# Reading a nanobody interface with a YgjP-like metallopeptidase

The target, a bacterial YgjP-like metallopeptidase domain-containing protein: MRKSAPEWQPLEQAVTSDIFRAEVEAWARRLGVNPREIHIRPMKRKWASCSSRGRLTFSTDLLHQPAEFRREVIVHELLHLKLPNHGRLFKALLKAYLKQGS

The starting nanobody: EVQLVESGGGVVQPGGSLRLSCAASGFTSDIAYLYWYRQAAGIERELIASISSSGRARYVDSVKGRFTISRDNSENTMYLQMNSLRAEDTGLYYCARDDYDESTDSFSKRYWGQGTLVTVSS

Folding the sequences together gives this model.
């Protein structure tokens, strides 16, 4: 068995809003959800929000964050379209989907 | 109240080592992304390392192989081991945290520590 050395992995670069929207849409297909609207706007207190009518809003600052953080925010917000609360099922599904991401 | 407190900064010669710590208190969630930033004089803060909630570490090229980020969730503490320090590593080092807020069902905007100064000079 190979012993692990300390791993180096690069931070991924920022994305354009068009690439970010494509990421959201790709994840929406994987989760089997259909957001009504996807907005990218300045936000002061939150990275994202989801309205009861299926409007997703993402902070413009998210475009400049590490890719793994963007993915977690995207999957988390999309999963709200499927499950209304953060019960045990929500958390289990979030964890499972984030392991699949690529 | 939530708080991030950095420690471990100091003055060191080129080639030396320092270990920074970031102690977090007042946070109620174990789902958090943790970061180290640094800021040299006259320059905007730059992200240099991150560690995900699952423990996956990422680094910018300029610190590759020299810096190691780690986390101890039982102590609610993040570390940055800095080896082979260079003059260009001089700056204020900030820890930062994105935390899931279960009361608002969202990730709140990033929390910051006050910074710890690292000076690399002969």
């Amino acid at each position: 068995m190979r012993k692990s050395a300390p791993e180096w992995q690069p931070l991924e670069q920022a994305v354009t809003s068009d690439i970010f929207r494509a990421e959201v849409e790709a994840w929406a297909r994987r989760l089997g959800v259909n957001p009504r609207e996807i907005h990218i706007r300045p936000m002061k207190r939150k990275w994202a929000s989801c309205s009861s009518r299926g409007r997703l809003t993402f902070s413009t600052d998210l475009l400049h964050q590490p890719a793994e953080f963007r993915r977690e925010v995207i999957v988390h917000e999309l999963l709200h379209l499927k499950l209304p609360n953060h019960g045990r099922l929500f958390k289990a599904l979030l964890k499972a989907y984030l392991k699949q991401g690529s | 109240e939530v708080q991030l407190v950095e420690s471990g900064g100091g003055v060191v010669q080129p080639g030396g080592s320092l270990r920074l710590s970031c102690a977090a208190s007042g946070f109620t969630s174990d789902i958090a992304y943790l970061y180290w930033y640094r800021q040299a004089a006259g320059i905007e803060r730059e992200l240099i390392a991150s560690i995900s909630s699952s423990g996956r570490a990422r680094y910018v090229d300029s610190v590759k192989g020299r810096f190691t980020i780690s986390r101890d969730n039982s102590e609610n503490t993040m570390y940055l081991q800095m080896n082979s320090l260079r003059a260009e590593d001089t700056g204020l080092y900030y820890c930062a945290r994105d935390d899931y807020d279960e009361s608002t069902d969202s990730f709140s905007k990033r929390y910051w520590g006050q910074g710890t100064l690292v000076t690399v000079s002969s």

The site on the target includes a strand running from W47 to C50, preceded by the basic loop residues K44, R45 and K46. Helices supply E68, F69, E72, V73, H76, E77 and H80, along with L94, K95, L98 and K99, while H86 lies in a loop between these groups.

All structures and outcomes here are computed rather than measured, and changes in binding reflect how a structure prediction model rates each interface. Numbering is sequential along each chain and follows no antibody scheme. Every mutation is in the binder, and each candidate is made from the current lead, the best design so far.

## S54I and F107W

S54 sits in CDR2 and F107 in CDR3. The starting design cannot be placed reliably on the target, so their contacts are unknown. The candidate comes out far ahead in the prediction and becomes the current lead.

I54 rests against target K95 and L98. W107 pairs its backbone with target W47 and A48 and nestles among W47, F69, E72, V73 and H76. Both larger side chains plausibly bury more nonpolar surface, but the credit cannot be divided between them.

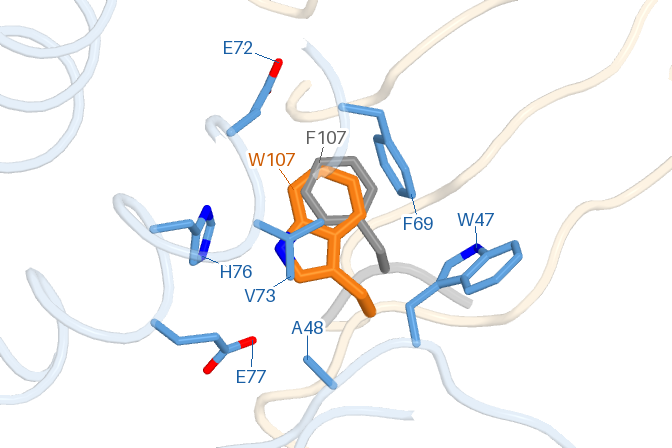
F107W near target W47, F69, V73 and H76, with the old side chain in gray, the new one in orange and target residues in blue. The close-ups each come from a single predicted structure, whose polar contacts are dashed; the discussion ignores those that don't recur across predictions.

## W107M and R110W

In CDR3, W107 spans the target's strand and helix, while R110 hydrogen-bonds to target Q65. With both replaced, predicted binding is much weaker.

No dependable pose remains. Flexible methionine may be a poor substitute for a broad ring, though the change at 110 could also be responsible.

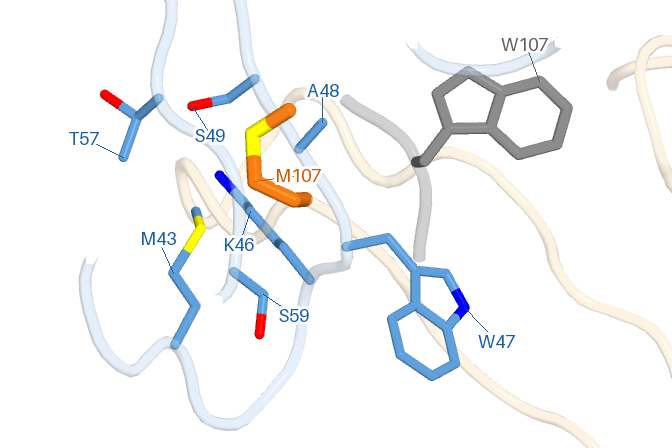
W107M laid onto the earlier design's pose, near target K46, W47, A48 and S49.

## D98S

D98, in CDR3, hydrogen-bonds to target W47 and lies against both W47 and F69. Serine here is expected to hurt.

S98 keeps the hydrogen bond but loses the packing, probably because it is too short. New contacts from binder Y100 to target H80 and binder K109 to target K44 do not compensate.

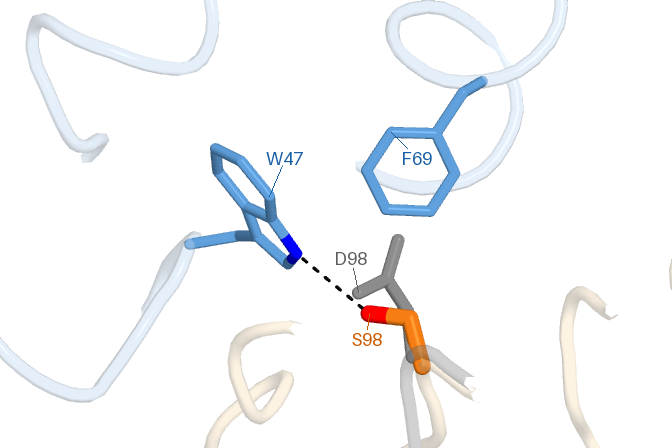
D98S beside target W47 and F69.

## S106M

CDR3 residue S106 touches target K46 and S49. With methionine, computed binding goes down.

M106 retains only the K46 contact, suggesting that a long side chain fits less neatly along the strand.

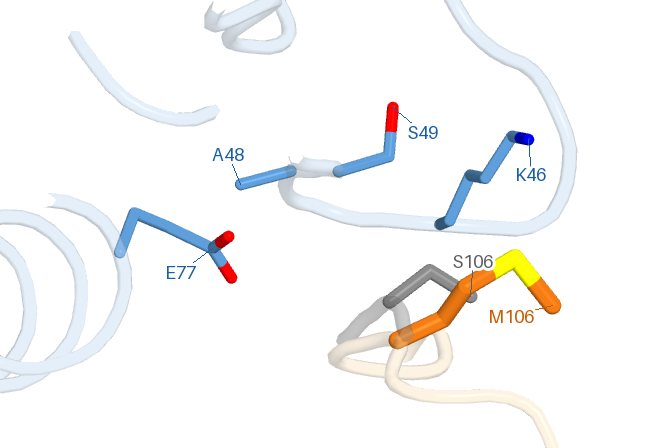
S106M with target K46, A48, S49 and E77.

## D98V

Valine replaces the aspartate that meets target W47 and F69. The modelled interface deteriorates sharply.

The binder's placement becomes uncertain. Valine's branched side chain cannot form a hydrogen bond, which may be why it fares worse than serine.

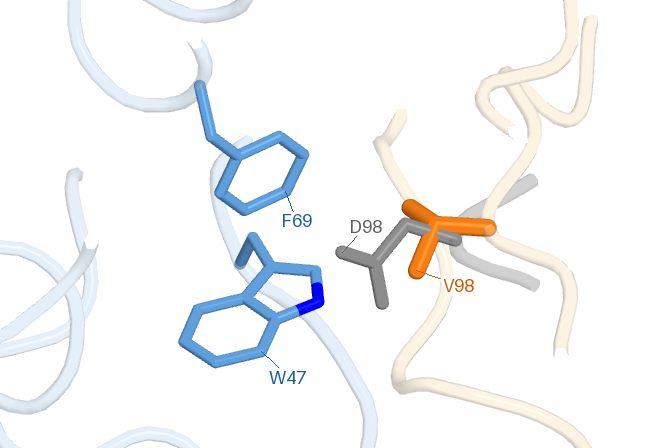
D98V near target W47 and F69.

## S106E

Glutamate puts a negative charge where serine touches target K46 and S49. This candidate comes out behind in the prediction.

E106 keeps both contacts and adds a salt bridge to K46, while binder K109 reaches target K44. The contacts do not explain the loss, although exposed salt bridges often repay little of the cost of shedding water.

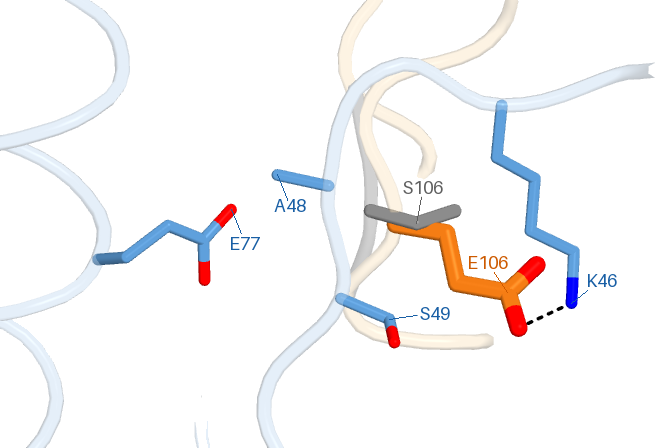
S106E with target K46, A48, S49 and E77.

## R56F

R56, in CDR2, lies against target E68 and S102, hydrogen-bonds to S102, and sits close to the like charge of target R71. Predicted binding is stronger with phenylalanine, and the mutation is carried forward.

F56 leans on target K99. Binder R110 gains contact with target W47, while binder W107 loses its contact with target E72. Relief of charge repulsion is a likely benefit, and the ring suits lysine's hydrocarbon stem.

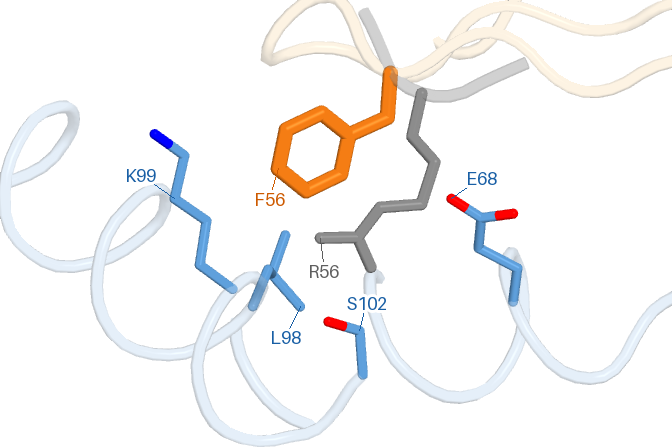
R56F among target E68, L98, K99 and S102.

## S106E alongside F56

The glutamate is now tested in the lead carrying F56, where S106 still touches target K46 and S49. Computed binding falls steeply.

The K46 salt bridge forms again, and binder V60 picks up target W8. Nothing in these contacts accounts for the drop, a reminder that an attractive charge pair need not improve the whole interface.

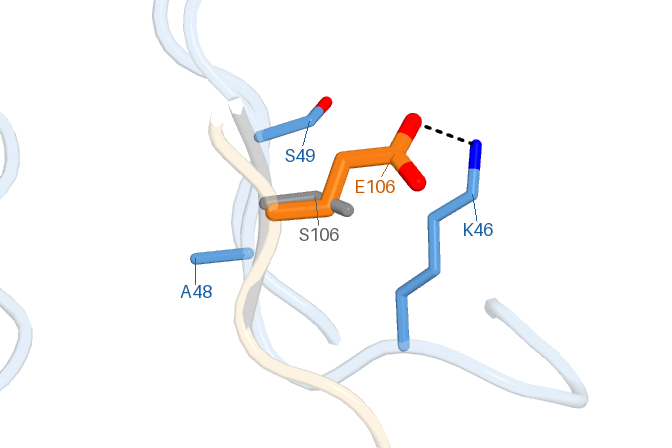
S106E beside target K46, A48 and S49.

## Y100K and S108Y

In CDR3, Y100 lies against target H76 and H86 and hydrogen-bonds to H80, while S108 makes a backbone hydrogen bond with target W47. Together, the mutations are expected to hurt considerably.

K100 keeps H76 and forms a salt bridge with target E77, but gives up H80 and H86. Y108 touches target K46 and loses the W47 bond, and binder R110 also leaves W47. Either mutation could be costly, despite contacts gained elsewhere.

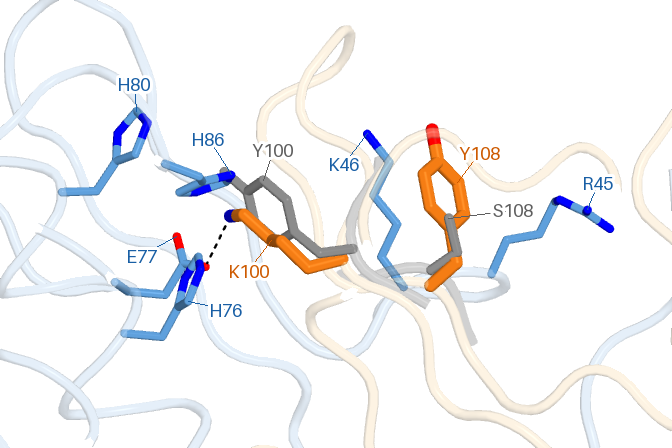
Y100K and S108Y with target R45, K46, H76, E77, H80 and H86.

## D98Y and R110K

D98 and R110 both touch target W47, with D98 hydrogen-bonding to it and R110 to target Q65. The candidate lands far behind in the prediction.

It has no trustworthy pose to interpret. Tyrosine's bulk and lysine's shorter reach are both possible causes.

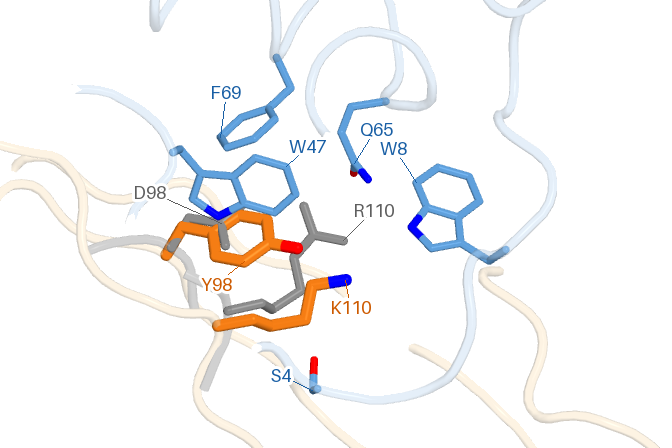
D98Y and R110K near target W8, W47, Q65 and F69.

## D98Y

Here only the aspartate against target W47 and F69 changes, and R110 stays. Predicted binding is again much weaker.

The pose is unresolved, so tyrosine is enough to do the damage without R110K. Taken with serine and valine, this suggests that position 98 needs a compact polar group with aspartate's reach.

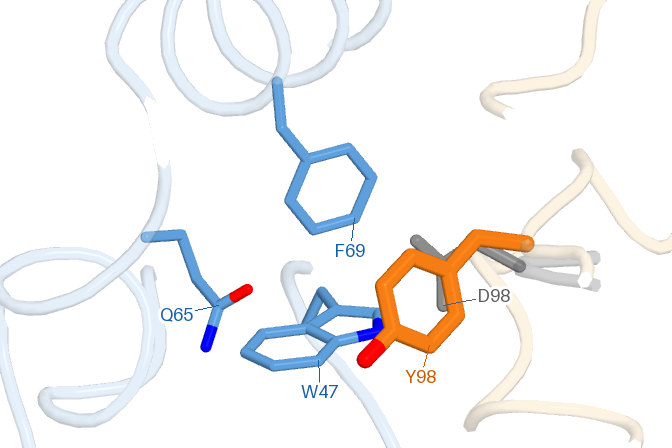
D98Y with target W47, Q65 and F69.

## S53R and W107K

S53, in CDR2, hydrogen-bonds to target E72 through backbone and side chain. W107 sits among target W47, F69, V73 and H76. With both made basic, computed binding drops a long way.

The model cannot settle on a placement. Putting a charge among largely nonpolar neighbors at 107 is a plausible cause, but arginine at 53 may contribute.

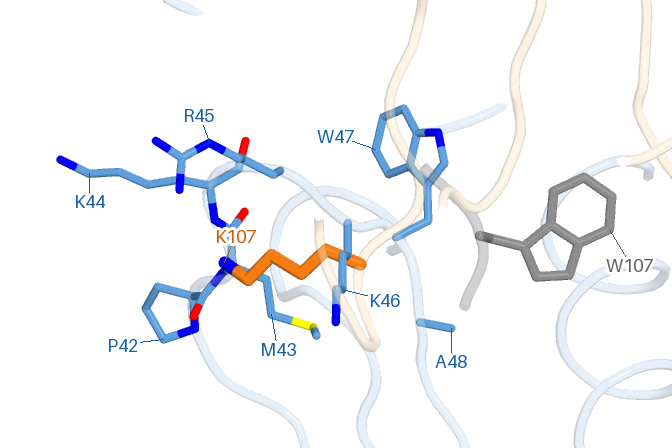
W107K laid onto the earlier design's pose, near target P42 through A48.

## S53N

Asparagine replaces the serine bonded to target E72. The modelled interface deteriorates.

N53 only grazes target E72 and L94, and the hydrogen bonds are gone, though binder R58 gains contact with target W8. Even a modestly larger polar residue seems to upset the geometry.

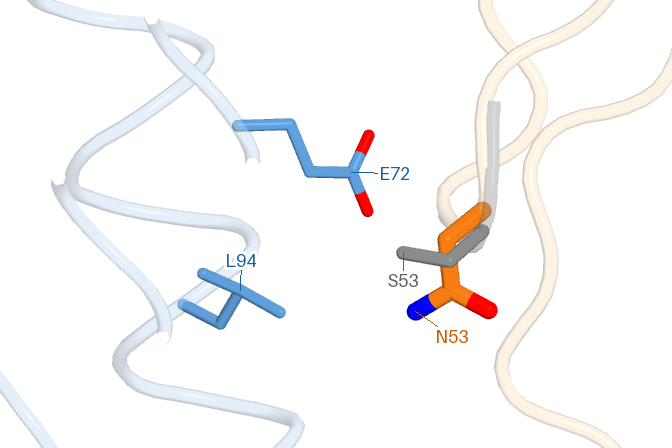
S53N beside target E72 and L94.

## S53H and E102Q

This candidate changes S53, the partner of target E72, and CDR3 residue E102, which rests on target H86. Predicted binding weakens greatly.

H53 hydrogen-bonds to E72 and touches target L94 but lacks the backbone bond, while Q102 adds a hydrogen bond to H86. Farther away, binder S108 loses its bond to target W47 and binder K109 its packing against target D61. The binder may have shifted, though neither mutation can be singled out.

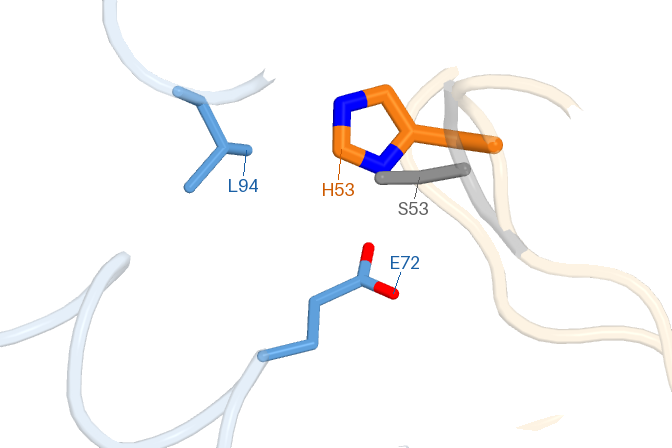
S53H near target E72 and L94.

## S108L

S108 contributes a backbone hydrogen bond with target W47. Leucine is expected to help, and this candidate becomes the current lead.

L108 keeps that bond and adds no contact of its own. Elsewhere, binder D105 now touches and hydrogen-bonds to target H80, and binder W107 reaches target E77. The benefit may be indirect, with leucine favoring a CDR3 shape that seats its neighbors better.

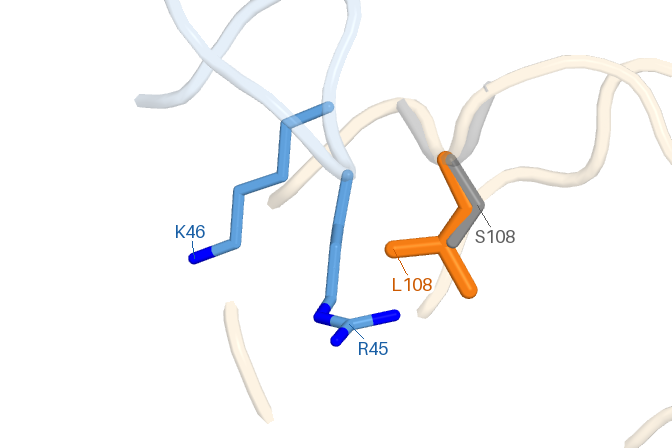
S108L beside target R45 and K46.

## Y33F

Y33, in CDR1, lies against target F69 and E72. Removing its hydroxyl leaves computed binding essentially unchanged, and the current lead keeps tyrosine.

F33 holds both contacts and adds target E68, with small gains and losses elsewhere. The ring appears to matter more than the hydroxyl.

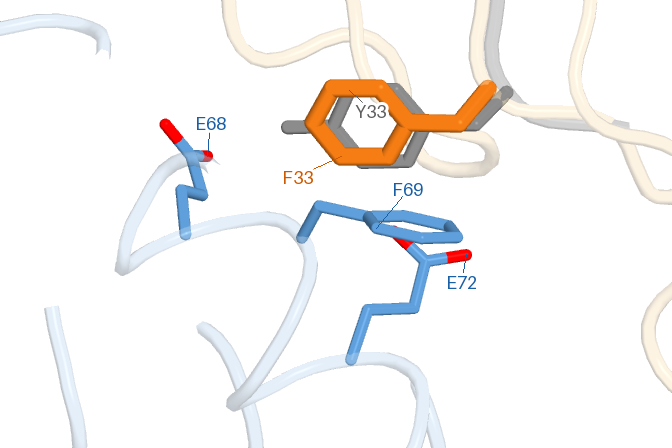
Y33F with target E68, F69 and E72.

## S52D

S52, in CDR2, only brushes target E72. With aspartate, the candidate falls behind in the prediction.

D52 places a negative charge near E72. Binder I54 loses target L94, and binder F56 loses target L98 and K99, consistent with repulsion nudging CDR2 away.

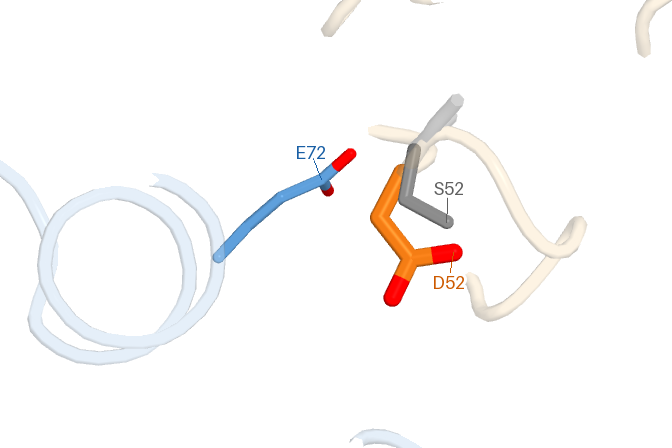
S52D next to target E72.

## L108W

Tryptophan replaces the leucine whose backbone bonds to target W47. Computed binding goes down, so leucine stays.

W108 lies against target R45 and K46, but the backbone bond disappears, as do CDR2 contacts with target L94, L98 and K99. As with tyrosine here, a large ring may pull the backbone out of position.

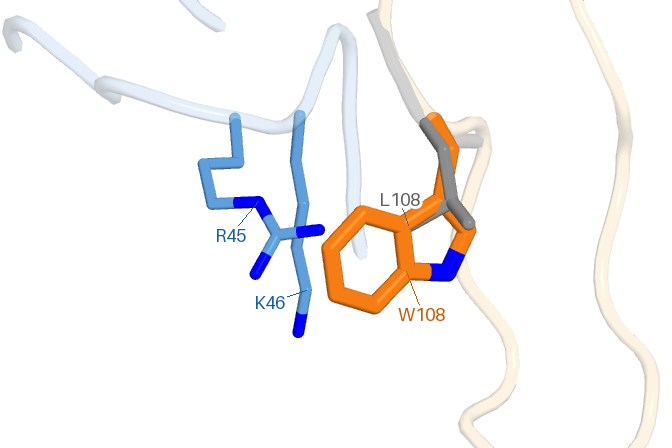
L108W beside target R45 and K46.

## The resulting design

The best design overall carries S54I, R56F, F107W and S108L. Its interface is confidently modelled, and its predicted binding is far stronger than that of the start.

Its sequence: EVQLVESGGGVVQPGGSLRLSCAASGFTSDIAYLYWYRQAAGIERELIASISSIGFARYVDSVKGRFTISRDNSENTMYLQMNSLRAEDTGLYYCARDDYDESTDSWLKRYWGQGTLVTVSS

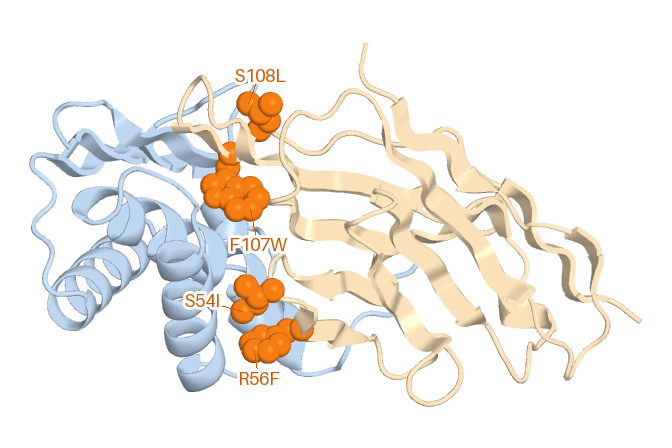
The whole final complex, with the target in pale blue, the binder in pale orange and the side chains that differ from the start as orange spheres.

## What this target wants from a binder

The predictions favor a CDR3 that runs along the target from R45 to C50, held by backbone hydrogen bonds from binder D105, W107, L108 and K109. Within that loop they prefer tryptophan at 107, facing target W47, F69, V73 and H76, although it is never changed alone. Single mutations support aspartate at 98, a small serine at 106 and leucine at 108. Binder Y100 covers target H76 and H86, binder K109 pairs with target D61, and binder R110 bonds to target Q65, but their separate contributions are untested.

Against the helices, the predictions favor serines at binder 52 and 53 beside target E72, and nonpolar side chains at 54 and 56 against target L94, K95, L98 and K99. Either tyrosine or phenylalanine serves at binder 33.

They disfavor like charges near target E72 or R71, larger residues at binder 53 and 106, nonpolar or bulky ones at 98, and big rings at 108. Across these candidates, a new salt bridge or extra packing is no guarantee of stronger predicted binding, especially when a backbone hydrogen bond is lost in exchange.